# A minibinder against a DUF721 domain-containing protein

The surface in question runs from the target's N-terminal helix, through a proline-containing loop and a second helix, to a group of strands and their connecting loops. The target is a DUF721 domain-containing protein from a Candidatus Saccharibacteria bacterium, possibly just one domain of it, and the binder is a helical minibinder of 74 residues.

Target sequence: MNELSDLLKQRTPQEPPQVAALKAYVKEKYNQAIQVQTNRTHYTIVVPGAALAGRLRTESAQITEHCSLDKKLVIRIGY

Starting binder: SSLEEEFKALIKKYKDLGFSDDLFDELGERFFEYVSQKDLEAAADVIVDMLNEGYYSEKLINDLVEFADRANAQ

Predicted complex (target, then binder):
């Protein structure tokens, strides 16, 4: 076992269900693939432009309820 | 220019994105130490610990794997 990627696959880390739900929400509503990150205090959605970021910030309460988020939602613009 | 400086810059990038508590710092230091010792099984376990503690990012995971690959090529 020489590569870290192979060793990680053997340990089968799983995507948190809230991360999957966030990706699905934005893909379904806006047809946009996004990056989602988590830490111990919040989820972060990284989107490519300000227009989508503004829309998602406006919908933050709806997203939290729909995706069953247990932490704050932060939206950042990134590439 | 050094591996340690490169790793600290990687960790700072994610701290600026909100991964900014003492546990994340500790896990990052453990990861670096295990990679430096070429103990990739222990390094993989640290990544799993990060995930279990709620630090999830596909980009972070990929960056850590890429760092380990570069460090072991030296």
């Amino acid at each position: 076992m020489n590569e870290l990627s192979d060793l990680l696959k053997q340990r089968t880390p799983q995507e948190p269900p809230q991360v999957a739900a966030l990706k699905a929400y934005v893909k379904e509503k806006y047809n946009q693939a996004i990056q989602v990150q988590t830490n111990r205090t919040h989820y972060t959605i990284v989107v490519p432009g300000a227009a989508l970021a503004g829309r998602l910030r406006t919908e933050s309460a709806q997203i939290t309820e729909h995706c069953s988020l247990d932490k704050k939602l932060v939206i950042r613009i990134g590439y | 220019s050094s591996l340690e400086e490169e790793f600290k810059a990687l960790i700072k990038k994610y701290k600026d994105l909100g991964f900014s508590d003492d546990l994340f710092d500790e896990l990052g230091e453990r990861f670096f130490e295990y990679v430096s010792q070429k103990d990739l099984e222990a390094a993989a376990d640290v990544i799993v610990d990060m995930l279990n503690e709620g630090y999830y990012s596909e980009k972070l995971i990929n960056d850590l794997v890429e760092f380990a690959d570069r460090a072991n090529a030296q």

Every structure and binding outcome here is computed, and none comes from an experiment. Each candidate is built from the reference, the best design up to that point, and is compared with it.

## 1. Methionine in place of Glu58

This mutation removes a negative charge from binder helix 4. The starting design has no reliable placement on the target, so the partners of Glu58 are unknown. Methionine presumably makes the binder inferior to the reference. The candidate cannot be placed either, leaving no contacts to explain the result, and Glu58 stays.

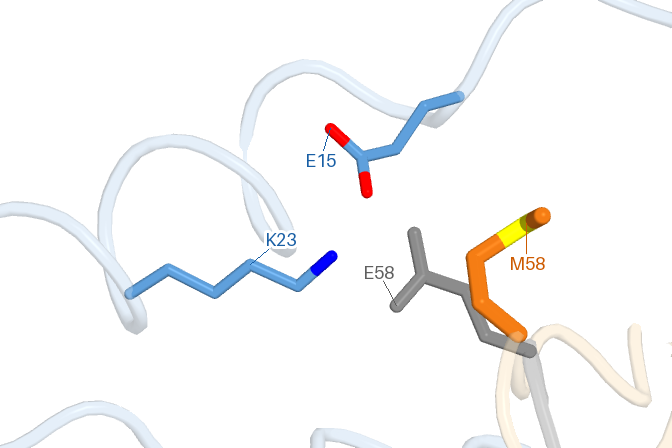
Methionine in place of binder Glu58, with the old side chain gray, the new one orange, and target Glu15 and Lys23 blue. Only one of the repeated predictions is pictured each time, with dashes for its possible hydrogen bonds; only those that persist from model to model count as bonds in the text.

## 2. Lysine in place of Ile61

A flexible, charged side chain replaces a branched hydrophobic one in binder helix 4, again with no known target partners. The predicted binding verdict: worsened. The complex remains uncertain, so contacts offer no explanation. Ile61 is retained.

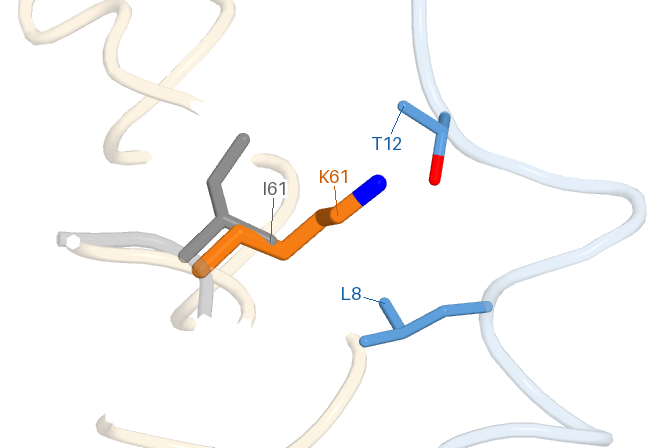
Lysine in place of binder Ile61, with target Leu8 and Thr12.

## 3. Isoleucine in place of Leu51

This mutation in binder helix 3 preserves size and hydrophobicity but moves the side chain's branch closer to the backbone. Leu51 has no established contacts. The change is expected to improve binding greatly. The binder now has a definite placement, with Ile51 just grazing target Pro13 and Gln14. So light a touch hardly explains the gain, and the new shape may instead adjust how the binder's helices fit together. This candidate becomes the reference.

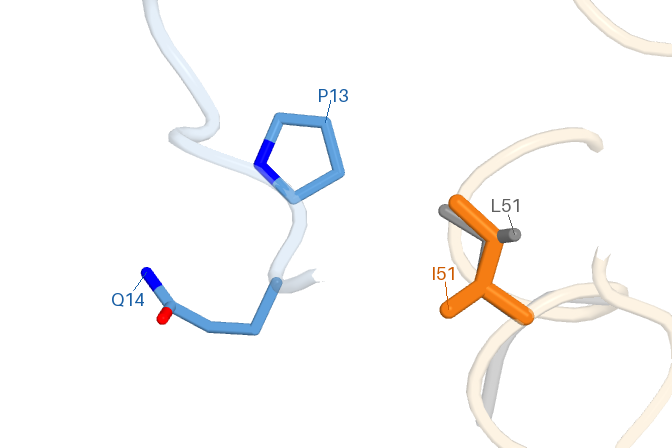
Isoleucine in place of binder Leu51, with target Pro13 and Gln14.

## 4. Tryptophan in place of Leu40, valine in place of Ala68

Leu40, in binder helix 3, brushes target Glu3, Leu4 and Leu7, while Ala68, in helix 4, rests against target Leu4. In simulations, the double variant binds far less favorably than the reference. Trp40 lies against target Glu3, and Val68 against Asn2 and Leu4. Binder Ile47 gains target Leu4, while binder Phe19 loses target Thr38 and Asn39. Added bulk around the target's first helix may shift the binder, though neither mutation can be blamed individually. Both are dropped.

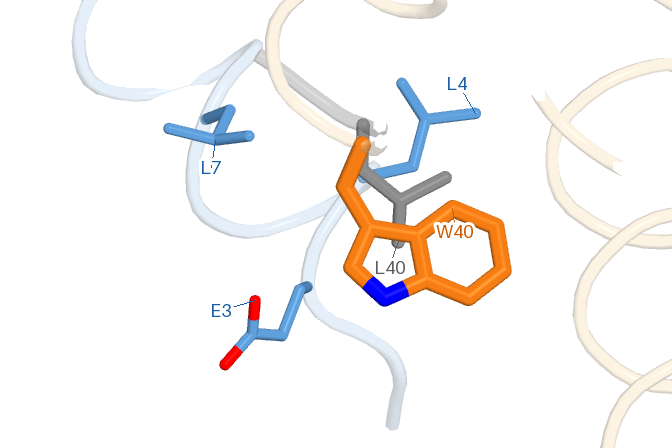
Tryptophan in place of binder Leu40, with target Glu3, Leu4 and Leu7.

## 5. Methionine in place of Ile61

In the reference, binder Ile61 makes glancing contact with target Leu8. Computationally, the binder carrying methionine compares unfavorably. Met61 has no lasting target contact, although binder Ile51 settles against target Pro13. Since lysine also fares worse here, the position may prefer a compact, branched side chain to a long, flexible one. Ile61 stays.

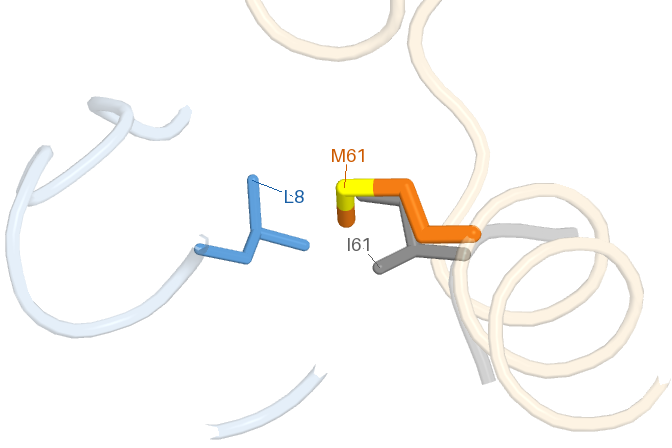
Methionine in place of binder Ile61, with target Leu8.

## 6. Methionine in place of Phe19, lysine in place of Glu33

Phe19, in a binder loop, covers target Gln37, Thr38 and Asn39, while Glu33, in helix 2, has no consistent target partner. Together, the mutations presumably make the binder superior to the reference. Met19 retains only Gln37, Lys33 finds no stable partner, and binder Leu17 gains a backbone hydrogen bond with target Gln37. A slimmer side chain may let the loop sit better against the target strand, but the charge reversal could also contribute. Both mutations enter the reference.

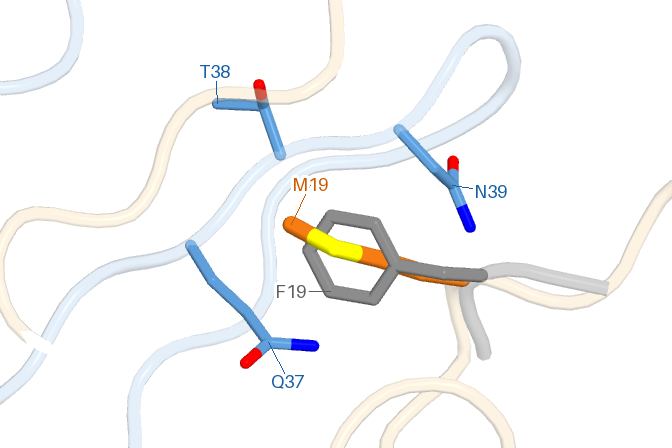
Methionine in place of binder Phe19, with target Gln37, Thr38 and Asn39.

## 7. Aspartate in place of Tyr56

Tyr56, in the loop between binder helices 3 and 4, lies against target Glu15, Pro16 and Val19 and shares backbone hydrogen bonding with target Thr38. The modelled binding verdict for aspartate: much worse. The binder no longer has a dependable placement. A short, charged side chain is probably a poor substitute for a ring covering nonpolar proline and valine. The reference is unchanged.

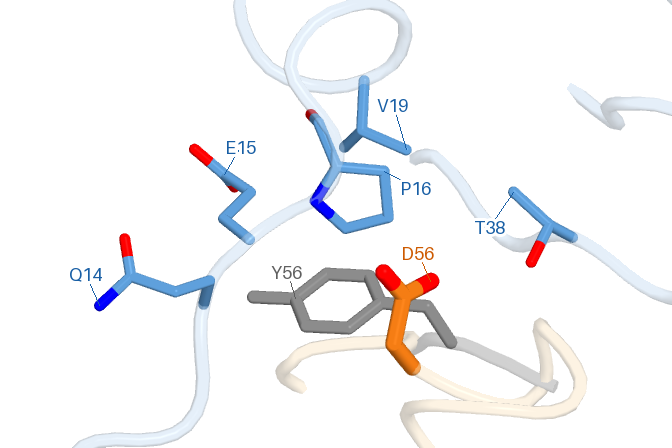
Aspartate in place of binder Tyr56, laid onto the earlier design's pose, with target Gln14, Glu15, Pro16, Val19 and Thr38.

## 8. Phenylalanine in place of Ser57

Ser57, in the same binder loop, sits against target Gln37. Consider phenylalanine here, which is predicted to worsen binding. The ring reaches target Gln35 as well as Gln37, but at a cost. Binder Leu17 loses its hydrogen bond with Gln37, binder Met19 loses its contact there, and binder Lys59 parts from Gln35. The bulky ring seems to crowd its neighbors off these polar residues while offering no side-chain hydrogen bonding in return. It is not kept.

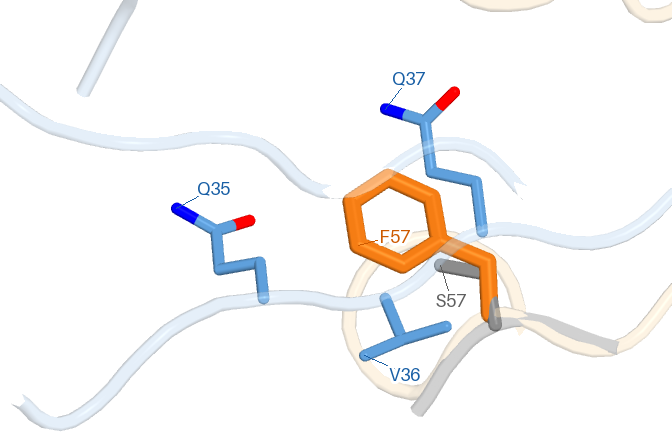
Phenylalanine in place of binder Ser57, with target Gln35, Val36 and Gln37.

## 9. Glutamate in place of Ala9, valine in place of Ile47

Ala9, in binder helix 1, has no persistent target contact, and Ile47, in helix 3, meets target Leu8. In simulations, this variant binds about as favorably as the reference. Glu9 remains unengaged and Val47 still reaches Leu8. Binder Leu17, Ala44 and Ile51 gain packing with target Val46, Leu8 and Pro13 respectively, without a net benefit. Valine plausibly preserves enough branched hydrophobic surface for the job. Neither mutation is carried forward.

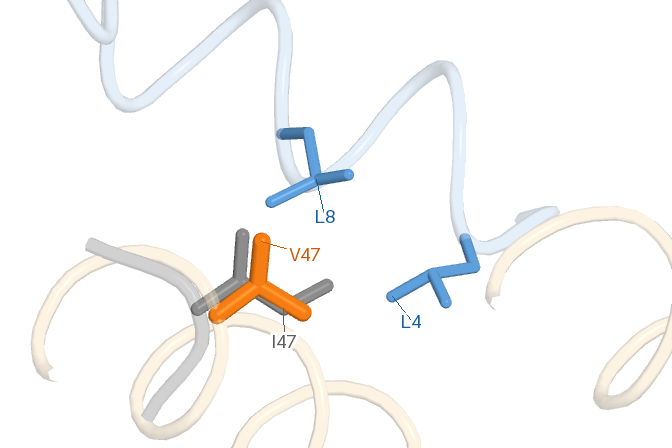
Valine in place of binder Ile47, with target Leu4 and Leu8.

## 10. Lysine in place of Tyr55

The binder's loop residue Tyr55 leans on target Asn39 and Arg40. Lysine presumably makes the binder far inferior to the reference. No trustworthy arrangement of the complex emerges. A likely reason is that the mutation removes a flat ring suited to lying along arginine and puts a repelling positive charge there instead. Tyr55 stays.

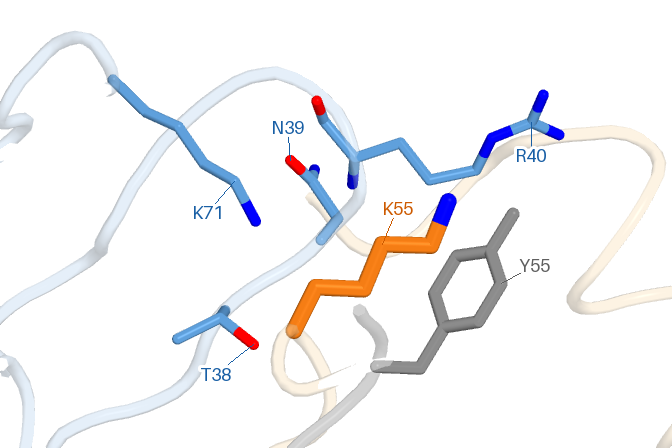
Lysine in place of binder Tyr55, laid onto the earlier design's pose, with target Thr38, Asn39, Arg40 and Lys71.

## 11. Alanine in place of Ile47, leucine in place of Ala68

Both binder residues face the target's first helix, Ile47 at Leu8 and Ala68 at Leu4. The computed binding verdict: sharply worsened. The binder's position becomes uncertain, so new contacts cannot be assigned. Alanine may leave a gap beside Leu8, leucine may crowd Leu4, or both may happen. The pair is discarded.

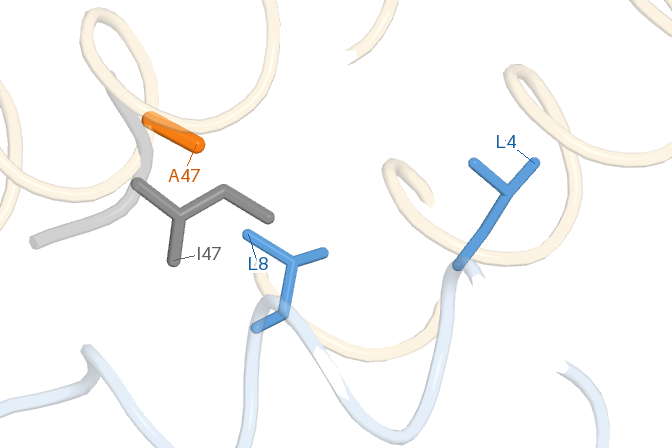
Alanine in place of binder Ile47, with target Leu4 and Leu8.

## 12. Histidine in place of Tyr56

Binder Tyr56 spans target Glu15, Pro16 and Val19 and hydrogen bonds with Thr38. Consider histidine, a smaller and more polar ring, which is expected to worsen binding greatly. His56 keeps Glu15, Pro16 and the backbone bonding with Thr38, but misses Val19. Elsewhere, binder Ala44 loses target Arg11 and binder Ile51 gains packing with target Pro13. The backbone interactions alone appear insufficient, and tyrosine's reach to Val19 probably matters. Tyr56 is retained.

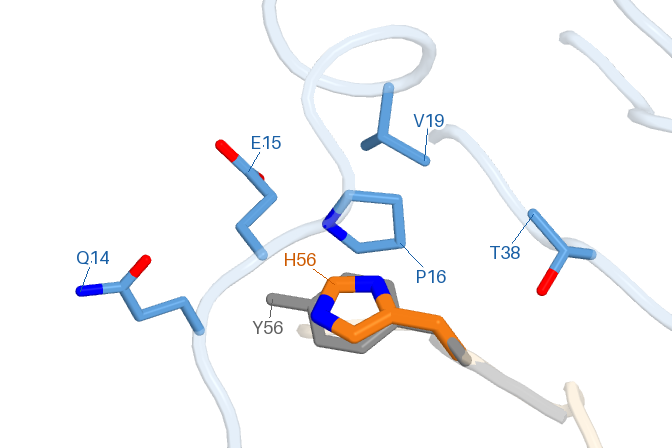
Histidine in place of binder Tyr56, with target Gln14, Glu15, Pro16, Val19 and Thr38.

## 13. Tyrosine in place of Val48, asparagine in place of Tyr56

Val48, in binder helix 3, touches target Arg11, while binder Tyr56 occupies the target patch around Pro16 and Val19. In simulations, this variant binds far less favorably than the reference. It has no reliable docking position. Losing Tyr56 could be enough, given the other substitutions there, so the effect of Tyr48 remains unknown. Neither mutation is kept.

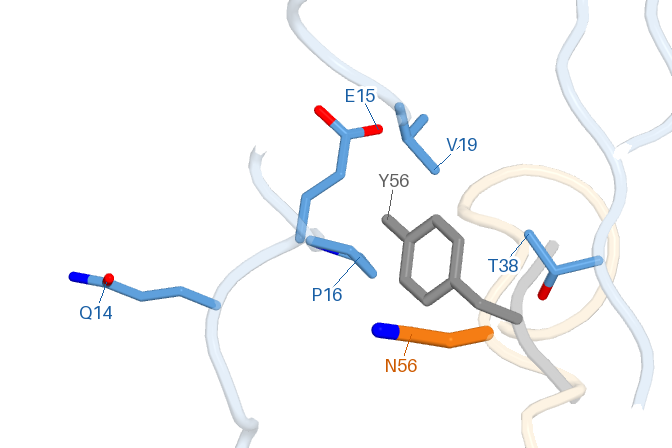
Asparagine in place of binder Tyr56, with target Gln14, Glu15, Pro16, Val19 and Thr38.

## 14. Isoleucine in place of Ala44

Ala44, in binder helix 3, nestles against target Leu7 and Arg11. Computationally, the binder carrying isoleucine compares unfavorably with the reference. Ile44 meets target Leu4, Leu7 and Leu8, and binder Leu17 and Leu40 gain packing with target Val46 and Leu4 respectively. However, binder Phe31 loses Leu4, binder Val65 loses target Ser5, and binder Glu41 trades its backbone hydrogen bond with Arg11 for packing. The larger side chain may act as a wedge between the helices, despite its hydrophobic partners. Ala44 stays.

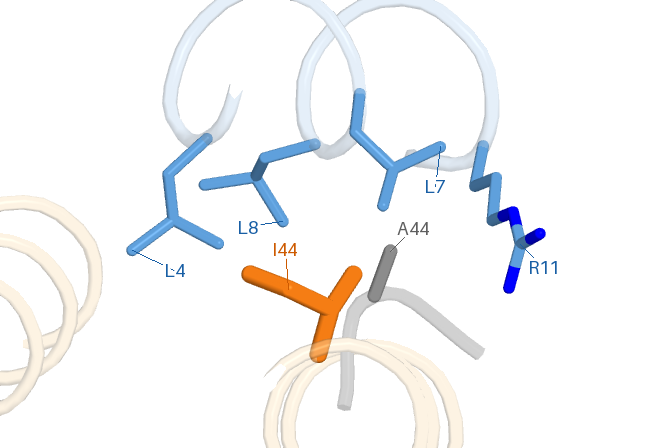
Isoleucine in place of binder Ala44, with target Leu4, Leu7, Leu8 and Arg11.

## 15. Methionine in place of Tyr14

Tyr14, in binder helix 1, only skims target Gln35 and Gln37. Methionine presumably makes the binder far inferior to the reference. Met14 holds no target contact, binder Leu17 and Met19 lose their respective hydrogen bond and packing with Gln37, and backbone bonding with target Asn39 passes from binder Gly18 to Leu17. New links from binder Ala44 to target Leu8 and binder Glu53 to target Arg40 do not compensate. The tyrosine may hold the neighboring loop in register with the target strand, and it is retained.

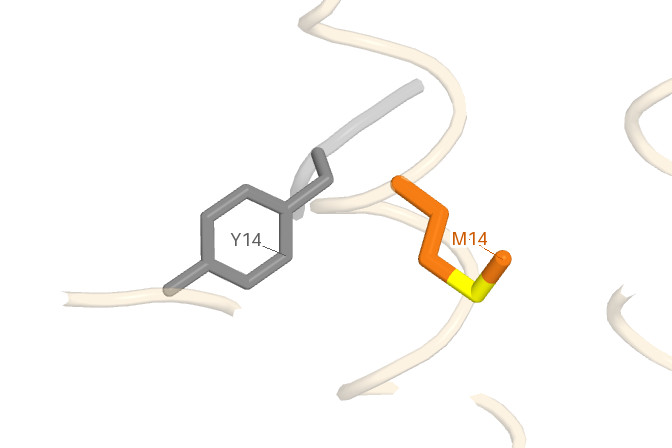
Methionine in place of binder Tyr14, with the old binder laid onto the new pose and no target residue near enough to draw.

## 16. Arginine in place of Ala68

The methyl group of binder Ala68 sits against target Leu4. The predicted binding verdict for arginine: greatly worsened. The binder cannot be positioned with confidence. A long, charged side chain probably fits poorly at this close hydrophobic contact. The candidates with valine and leucine here are consistent with a size limit, although each carries a second mutation. Ala68 stays.

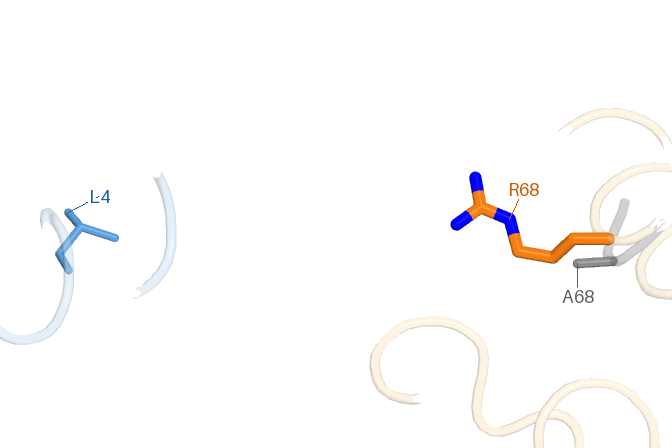
Arginine in place of binder Ala68, with target Leu4.

## 17. Asparagine in place of Ser57

Binder Ser57 contacts Gln37 on the target strand. Consider asparagine, which is predicted to improve binding. Asn57 both touches and hydrogen bonds with target Gln35 and Gln37. Binder Tyr14 also gains a backbone hydrogen bond with Gln37, and binder Leu17 reaches target Val46. An amide can both donate and accept hydrogen bonds, so it probably complements the glutamines without the crowding suspected for phenylalanine. This candidate becomes the reference.

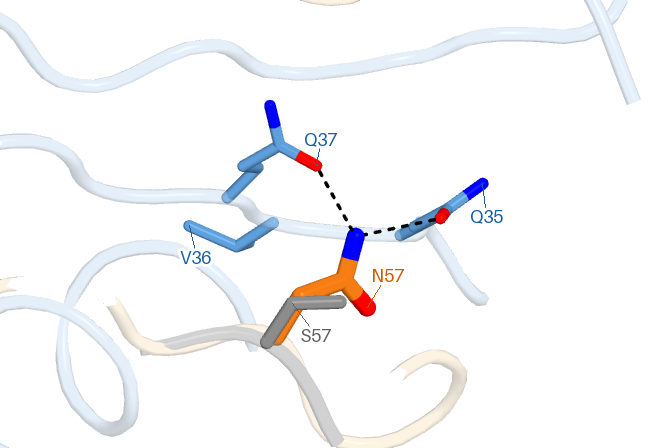
Asparagine in place of binder Ser57, with target Gln35, Val36 and Gln37.

## The resulting design

The best design overall is candidate 17, which carries methionine in place of Phe19, lysine in place of Glu33, isoleucine in place of Leu51 and asparagine in place of Ser57. Its predicted binding is far better than that of the starting design, and its interface is modelled with confidence.

Final binder: SSLEEEFKALIKKYKDLGMSDDLFDELGERFFKYVSQKDLEAAADVIVDMINEGYYNEKLINDLVEFADRANAQ

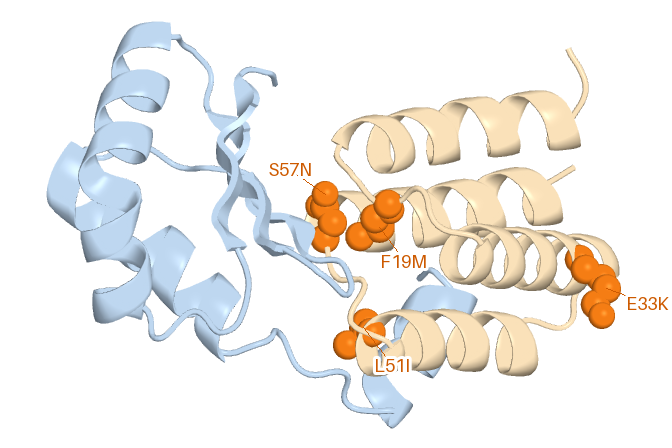
The whole final complex, with the target pale blue, the binder pale orange and the side chains that differ from the start as orange spheres.

## What this target wants from a binder

The predictions favor a binder loop with aromatic rings followed by a compact amide. Tyr55 lies along target Arg40, Tyr56 covers target Pro16 and Val19 while pairing its backbone with Thr38, and Asn57 hydrogen bonds with target Gln35 and Gln37. Binder Tyr14, Leu17 and Met19 also gather around Gln37, although any benefit of Met19 cannot be separated from that of Lys33.

Along the target's first helix, the models favor closely fitted hydrophobic side chains: alanine at binder positions 44 and 68, isoleucine or probably valine at 47, and isoleucine at 61. Isoleucine is strongly preferred to leucine at 51 despite little direct contact. Salt bridges join binder Asp21 to target Arg40, binder Glu41 and Asp45 to target Arg11, and binder Glu58 to target Lys23, though their individual worth is largely untested.

The predictions argue against replacing the binder's tyrosines at 14, 55 and 56, putting a bulky ring at 57 or a long flexible chain at 61, and enlarging the alanines that face the target's leucines.